# Substitutions in a minibinder against a GGDEF protein

The starting design is a 70-residue minibinder that lays a short strand and two helices against its target, a GGDEF domain-containing protein from Aeromonas caviae. All structures and outcomes here come from prediction, not measurement.

Target sequence: MLLLDVDHFKKVNDQLGHHVGDSVLTGVAQCIEEQLRSLDRVGRNGGEEFLVLLPDTLLGEAVEVAERIRLAVACLEIEGVPADHPIHISIGCAQYKPEDDNLGELVRRADEAMYEAKLAGRNRVMTAR

Starting design: QNLTFFRNGEPIPYGFIALPLFQAYNFVRREARERGDEELLAFADRAYEEFFDNGDEDLADELFDIFRNR

Structure prediction before any mutation:
């Protein structure tokens, strides 16, 4: 599982307007979907947060997918976004464990990793155990 | 909960069961592989795909029944 958050999204809305902010979210969602395999799924979890489901995926493989997404988002050209200030995302990775009877634990681990990515300077991938 | 899944830019109307379905799918798929049960593996993959692609709850319910009886 991946949790992804658009870095500084409130600032995008405040400085460029909500129309540009909506274009950013649409562009990021499409970009994520383009990086996914046939059984992978992307969902939006609130305003600027995305969730990616990676079935039958080891943590190392999830990190590779997350890095591919992060780099692709950084290269997006979105109308109204200055080319010298690209959109970035912070990503938390967590692996599904067979002993996880509570989906809340999987989500919590991914969320903690994403929070660590933000604290470390954003625009990066962090993993949870 | 505001979780919404997308297919080709369109929202899937049953997104709130997507996480429970993902959990059930991973369990059943793993069990099928460990047993060498190719029919169960194909069913699990189909149930997962049909939910996300077409909103098919009936196959998802069968997958949930297998998971609940683990």
């Amino acid at each position: 599982m991946l949790l992804l958050d658009v870095d500084h999204f409130k600032k995008v809305n405040d400085q460029l307007g909500h129309h540009v902010g909506d274009s950013v979210l649409t562009g990021v969602a499409q970009c994520i979907e383009e990086q996914l395999r046939s059984l992978d799924r992307v969902g939006r979890n609130g305003g600027e947060e995305f969730l990616v489901l990676l079935p039958d995926t080891l943590l190392g493989e999830a990190v590779e997918v997350a890095e591919r997404i992060r780099l692709a988002v950084a290269c997006l050209e979105i109308e109204g976004v200055p080319a010298d200030h690209p959109i970035h995302i912070s990503i938390g990775c967590a692996q599904y464990k067979p002993e996880d009877d509570n989906l809340g634990e999987l989500v919590r681990r991914a969320d903690e990793a994403m929070y660590e990515a933000k604290l470390a300077g954003r625009n990066r991938v962090m993993t949870a155990r | 909960q505001n979780l919404t899944f997308f297919r080709n830019g369109e929202p899937i109307p049953y997104g709130f069961i997507a996480l429970p379905l993902f959990q059930a799918y991973n369990f059943v798929r793993r069990e099928a592989r460990e047993r060498g049960d190719e029919e169960l593996l194909a069913f699990a993959d189909r149930a997962y795909e049909e939910f996300f692609d077409n909103g098919d709850e009936d196959l998802a319910d069968e997958l949930f029944d297998i998971f609940r009886n683990r």

Binder T4 and F6 pair backbone to backbone with target R44 and V42. The binder's first helix covers target L51, L53, P55 and Y96 and forms salt bridges with target D56, while its second helix meets target L39 and R41. Each trial modifies the best design so far.

## Trial 1

Binder F6 pairs with target V42 and leans on target R44; binder L19 touches target L51. What happens with F to D at position 6 and L to K at position 19?

Result: Computed binding goes down sharply, and no reliable pose emerges. Charges probably suit these largely nonpolar surroundings poorly, though either substitution could be responsible.

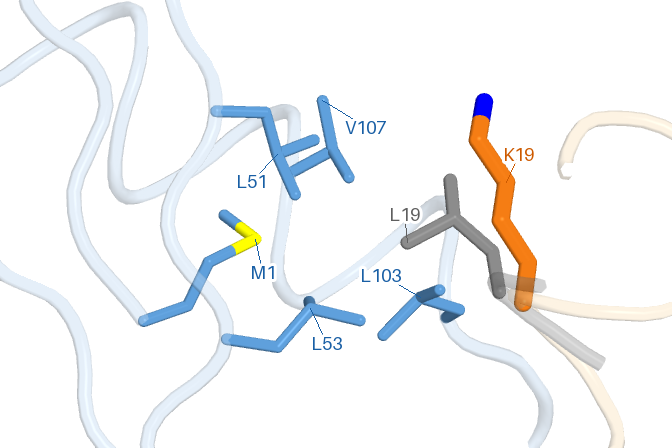
L to K at position 19 near target L51, L53 and L103, with the old side chain gray, the new one orange and target residues blue. Throughout, dashed lines are the polar contacts of just the one model drawn; some don't hold up in repeat predictions, and the text doesn't count them.

## Trial 2

Binder F5 covers target R41 to G43, L51 and L53; binder L19 meets target L51, and binder F22 spans target L53 to P55. What follows from F to L at position 5, L to I at position 19 and F to L at position 22?

Result: Computed binding goes far down, leaving the binder's placement uncertain. All three remain hydrophobic, which suggests that size and shape matter too.

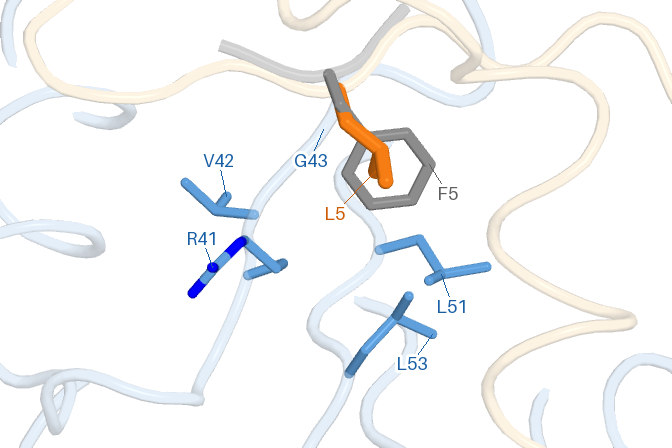
F to L at position 5, beside target R41 to G43, L51 and L53.

## Trial 3

Binder L3 rests on target G43 and N45, while binder F64 has no lasting target contact. How does the design respond to L to F at position 3 and F to I at position 64?

Result: Computed binding goes up, and both substitutions carry forward. Binder F3 additionally reaches target L3, R44, E49, F50 and L51, although binder F6 leaves target R44. The ring's wider coverage is the likely reason, but its effect is not isolated.

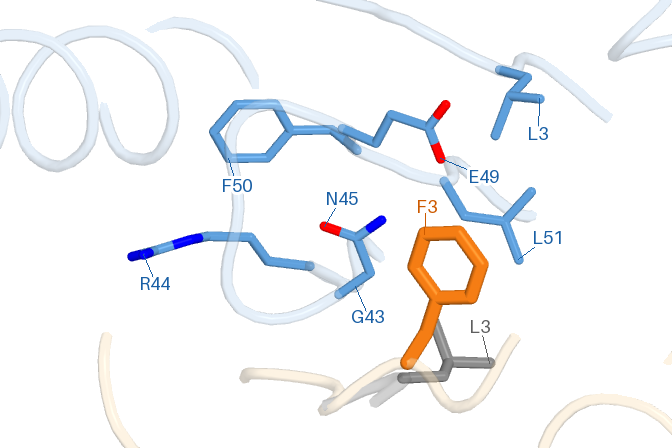
L to F at position 3, among target L3, G43 to N45 and E49 to L51.

## Trial 4

Binder N8 and G9 graze target E33, and binder N26 hydrogen-bonds to the backbone of target D56. What comes of N to G at position 8, G to F at position 9 and N to F at position 26?

Result: Computed binding goes down steeply. Binder G8 has no stable contact, F9 only brushes target A29, and binder F26 rests on target Y96 without the hydrogen bond. Moving the glycine may strain the loop.

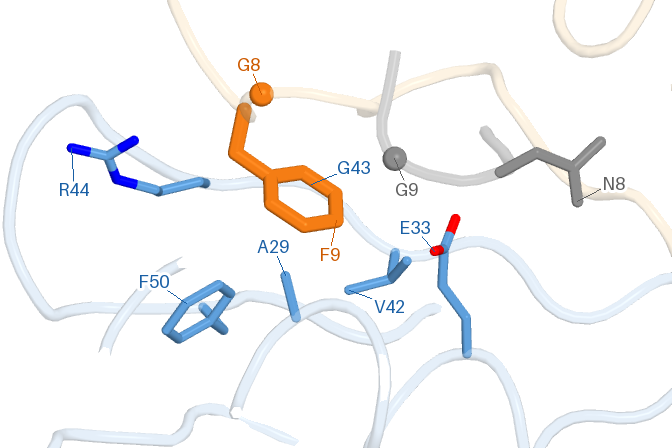
N to G at position 8 and G to F at position 9 near target A29 and E33, with the old binder laid onto the new pose.

## Trial 5

Binder E49 lies against target L39; binder E57 makes no regular target contact. Where do E to R at position 49 and E to T at position 57 lead?

Result: Computed binding goes up, making this the best design so far. Binder R49 still touches target L39, so the contacts do not explain the gain.

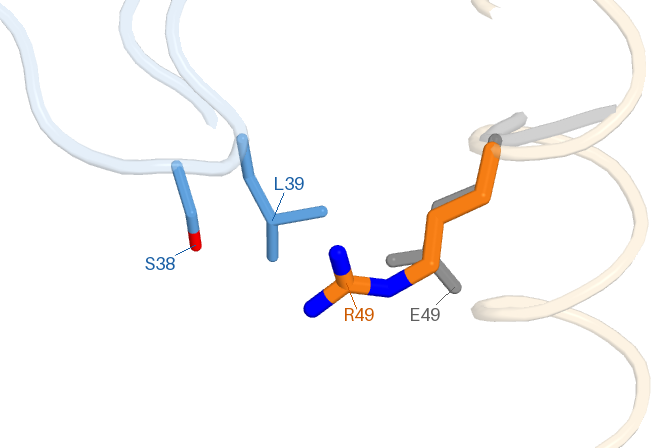
E to R at position 49, beside target S38 and L39.

## Trial 6

Binder N26 bonds to the backbone of target D56 and touches target Y96; binder E10 and D56 lack stable target contacts. What about E to K at position 10, N to L at position 26 and D to E at position 56?

Result: All three are kept, as computed binding goes up. Binder L26 sits against target P55 and Y96. Binder F5 gains target R41 and binder F6 gains target A29 and V42, while binder R70 loses its salt bridge to target D101. Added packing may offset the lost polar bonds.

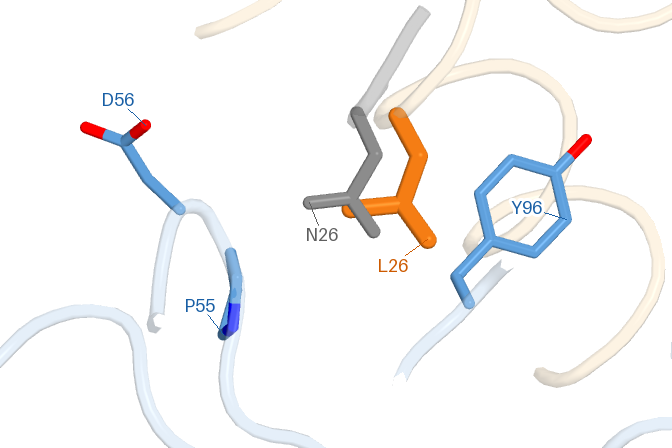
N to L at position 26, with target P55, D56 and Y96.

## Trial 7

Binder N8 bonds through its backbone to target E33, whereas binder I12 and E39 have no consistent target partner. What is the effect of N to H at position 8, I to L at position 12 and E to A at position 39?

Result: Computed binding holds about level, and nothing carries forward. Binder H8 keeps the bond, which plausibly needs no particular side chain.

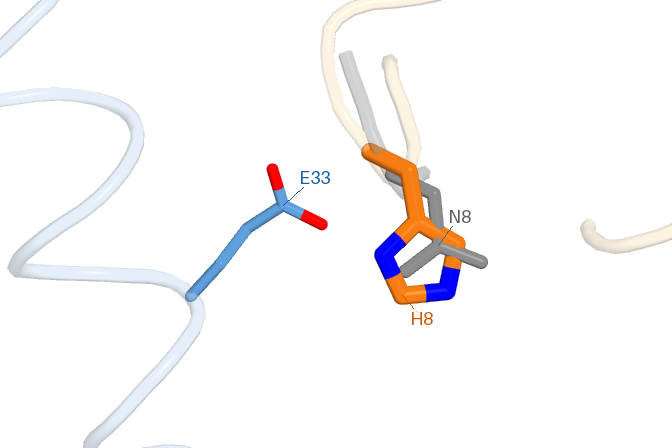
N to H at position 8, next to target E33.

## Trial 8

Binder L19 now touches target L103, and binder R70 has no lasting contact. How do L to E at position 19 and R to V at position 70 fare?

Result: Computed binding goes down a long way. Binder E19 still meets target L103, but binder F22 loses target L54 and P55, and binder Q23 loses target Y96. A carboxylate in this hydrophobic patch may unsettle the helix.

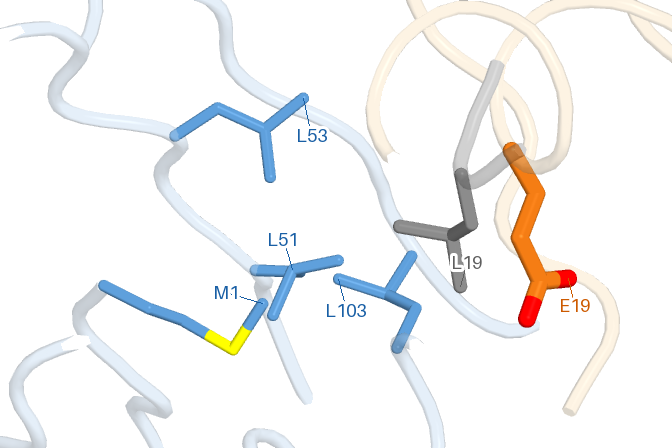
L to E at position 19, near target M1, L51, L53 and L103.

## Trial 9

Binder L26 rests on target P55 and Y96; binder I12 and D61 make no stable target contact. What happens with I to T at position 12, L to N at position 26 and D to N at position 61?

Result: Computed binding goes up, and all three join the best design so far. Binder N26 regains its bond to the backbone of target D56 and keeps target Y96. Both directions at position 26 have now accompanied gains, so the companion substitutions may matter.

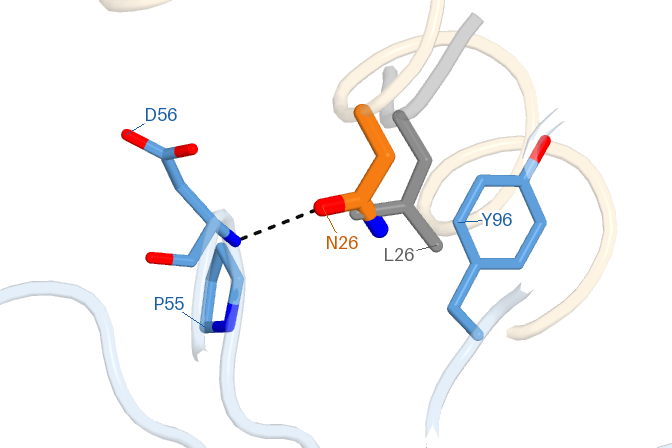
L to N at position 26, with target P55, D56 and Y96.

## Trial 10

Binder F6 nestles against target A29, V42 and G43, and binder R7 sits near the like charge of target R41. What follows from F to M at position 6 and R to E at position 7?

Result: Computed binding goes down heavily. Binder M6 keeps the backbone bond to target V42 but loses the packing, and binder E7 only grazes target E33. Binder F3 and Y48 also shed contacts. A looser fit may outweigh any relief from repulsion.

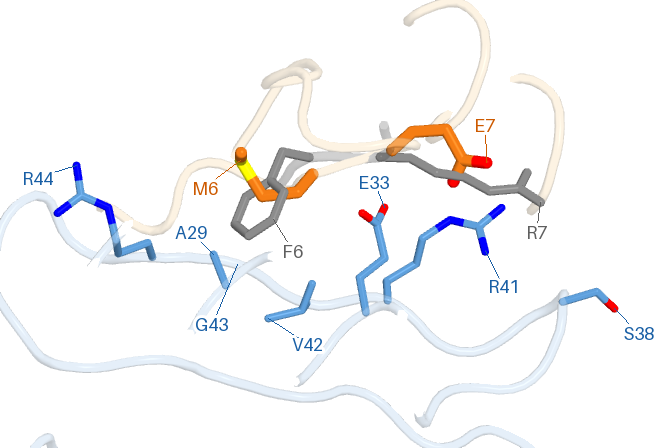
F to M at position 6 and R to E at position 7, near target A29, E33, R41 and V42.

## Trial 11

Binder F6 contacts target A29, V42 and G43, while binder Y25 touches target P55. What do F to Y at position 6 and Y to W at position 25 bring?

Result: Computed binding goes far down. Binder Y6 retains only its backbone bond. Binder W25 reaches target P55 and D56, and binder N26 loses its bond to the latter. Crowding by tryptophan, lost strand packing or both could be responsible.

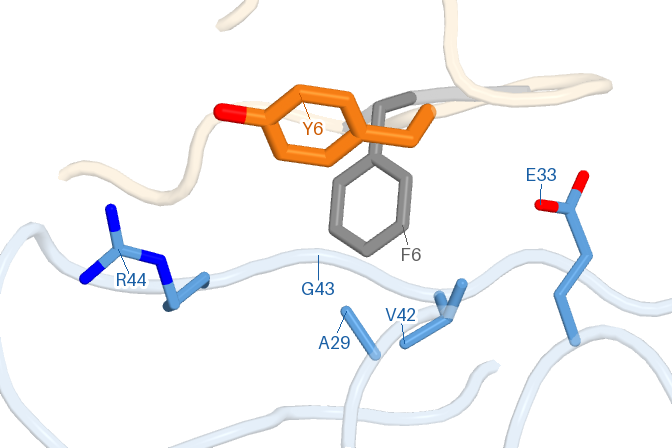
F to Y at position 6, beside target A29, E33 and V42 to R44.

## Trial 12

Binder T4 pairs with the backbone of target R44, and binder R70 again forms a salt bridge with target D101. What about T to N at position 4 and R to N at position 70?

Result: Computed binding goes down sharply, with no dependable pose. Threonine favors strands more than asparagine does, so the pairing may suffer; removing the salt bridge could also contribute.

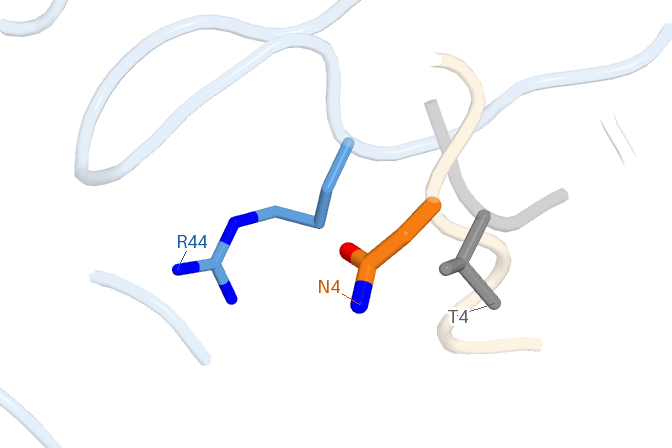
T to N at position 4, alongside target R44.

## Trial 13

Binder F3 spreads over target L3, G43 to N45 and E49 to L51; binder F52 touches target R41 and L53. Where do F to V at position 3 and F to M at position 52 lead?

Result: Computed binding goes down by a wide margin. Binder V3 keeps only target G43, N45 and L51, and binder M52 only target R41. The replacements probably leave uncovered some surface that the rings fill.

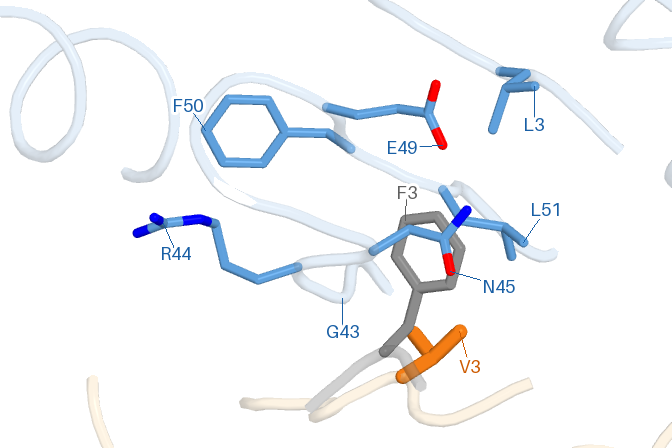
F to V at position 3, among target L3, G43 to N45 and E49 to L51.

## Trial 14

Binder P20 touches target L103, binder E31 has no regular target contact, and binder F52 spans target R41 and L53. What comes of P to K at position 20, E to A at position 31 and F to L at position 52?

Result: Computed binding goes down steeply. Binder K20 hardly reaches target L103, and binder L52 loses target L53. The strand gains backbone bonds to target R44, but binder F3 loses part of its footprint. Reduced packing is a plausible cause.

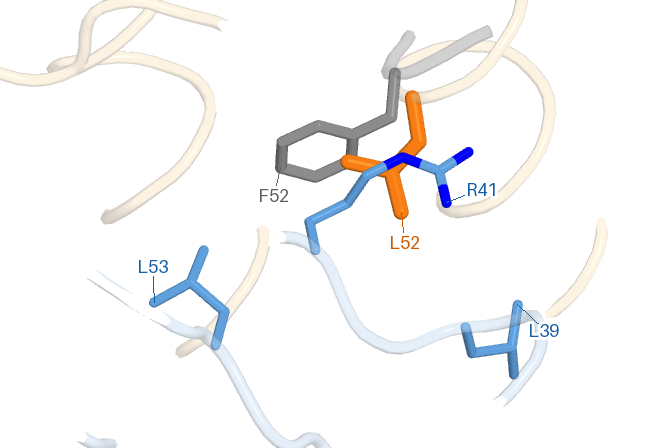
F to L at position 52, near target L39, R41 and L53.

## Trial 15

Binder F6 lies on target A29, V42 and G43, binder N8 bonds to target E33, and binder F52 meets target R41 and L53. How do F to A at position 6, N to L at position 8 and F to N at position 52 fare?

Result: Computed binding goes far down, and the binder cannot be placed reliably. Removing two rings probably takes support from both the strand and the second helix.

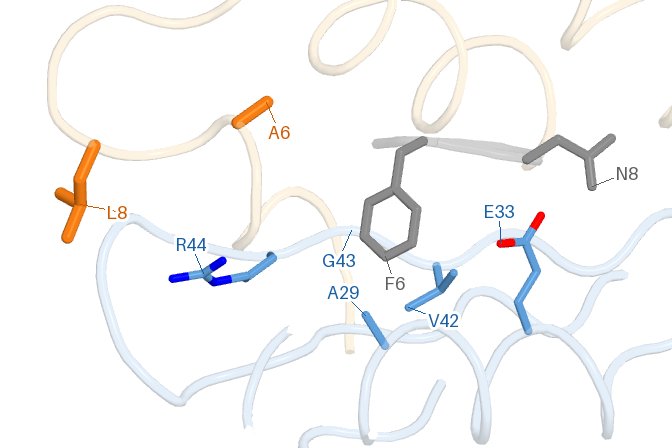
F to A at position 6 and N to L at position 8 near target A29, E33 and V42, with the variant laid onto the earlier design's pose.

## Trial 16

Binder F5 covers target R41 to G43 and L53, binder L19 skims the hydrophobic patch around target L51, and binder R70 pairs with target D101. What is the effect of F to H at position 5, L to A at position 19 and R to Q at position 70?

Result: Computed binding goes down greatly, without a trustworthy pose. A more polar ring and a shorter side chain may erode the hydrophobic center of the interface.

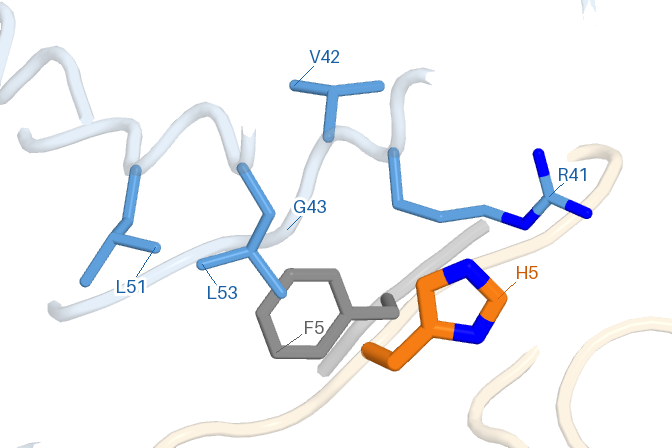
F to H at position 5, beside target R41 to G43, L51 and L53.

## Trial 17

Binder F6 touches target A29, V42 and G43, and binder R7 lies near target R41. Binder Y48 contacts target L39, R41 and P55, bonding to the L39 backbone. What happens with F to Y at position 6, R to A at position 7 and Y to W at position 48?

Result: Computed binding is essentially unchanged, so none is kept. Binder Y6 only brushes target E33 and V42, and binder A7 has no lasting contact. Binder W48 preserves the hydrogen bond and trades packing against target L39 for L53. That contact and reduced repulsion may offset losses along the strand.

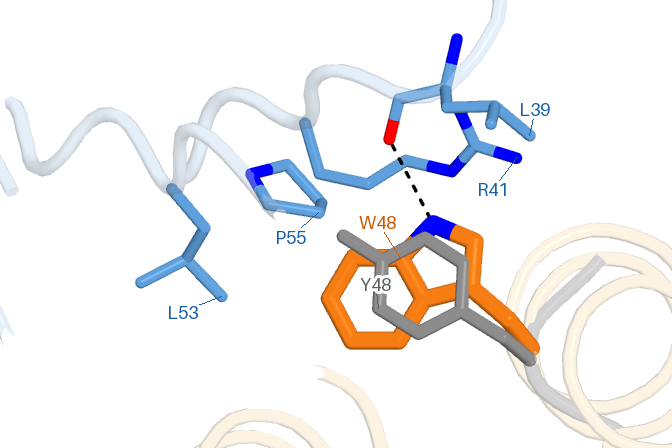
Y to W at position 48, with target L39, R41, L53 and P55.

## Trial 18

Binder F5 rests on target R41 to G43 and L53, binder N8 bonds to target E33, and binder F27 has no stable target contact. What follows from F to S at position 5, N to H at position 8 and F to L at position 27?

Result: Computed binding goes down sharply, and the pose is unresolved. Histidine at position 8 is tolerated in trial 7, so the missing F5 ring is the likelier cause, though position 27 may contribute.

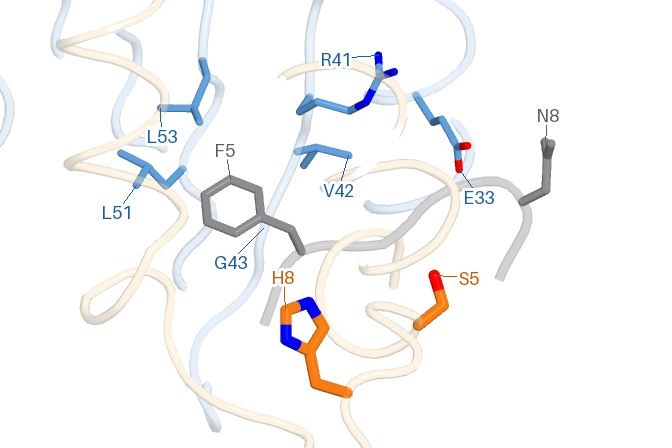
F to S at position 5 and N to H at position 8 near target E33, R41 to G43 and L53, with the variant laid onto the earlier design's pose.

## What this target wants

The overall best design comes from trial 9, with a confidently predicted interface and computed binding far above the start. It carries the new residues F3, K10, T12, R49, E56, T57, N61 and I64.

Final design: QNFTFFRNGKPTPYGFIALPLFQAYNFVRREARERGDEELLAFADRAYREFFDNGETDLANELIDIFRNR

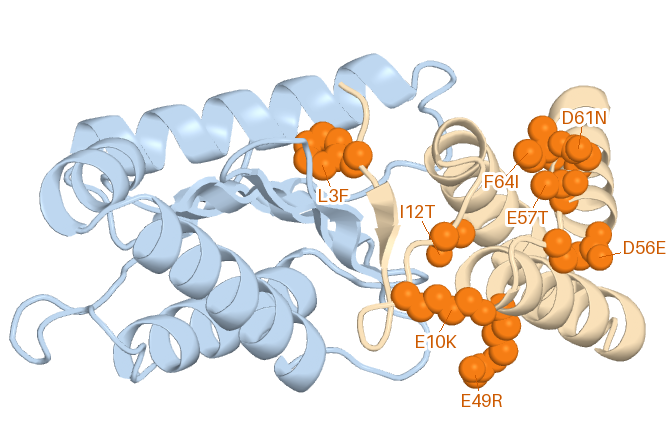
The final complex, with the target pale blue, the binder pale orange and side chains that differ from the start as orange spheres.

The predictions favor a binder strand that pairs with target V42 and R44, with a strand-forming residue such as threonine at position 4. Around it they favor phenylalanines: position 3 over target G43 to N45 and E49 to L51, position 5 over target R41 to G43 and L53, and position 6 against target A29 and V42. Tyrosine at position 6 is tolerated in one combination only.

On the helices, the favored design sets aromatic residues 22, 25, 48 and 52 around target R41 and L53 to P55, and keeps leucine at 19 and proline at 20. Salt bridges border this patch, from binder R29 and R33 to target D56 and from binder D53 to target R41. Binder position 26 accepts asparagine or leucine, and position 8 asparagine or histidine.

Because the substitutions come in groups, these preferences are inferences. Taken together, the predictions favor avoiding charge at position 19 and avoiding smaller or nonaromatic side chains at positions 3, 5, 6 and 52.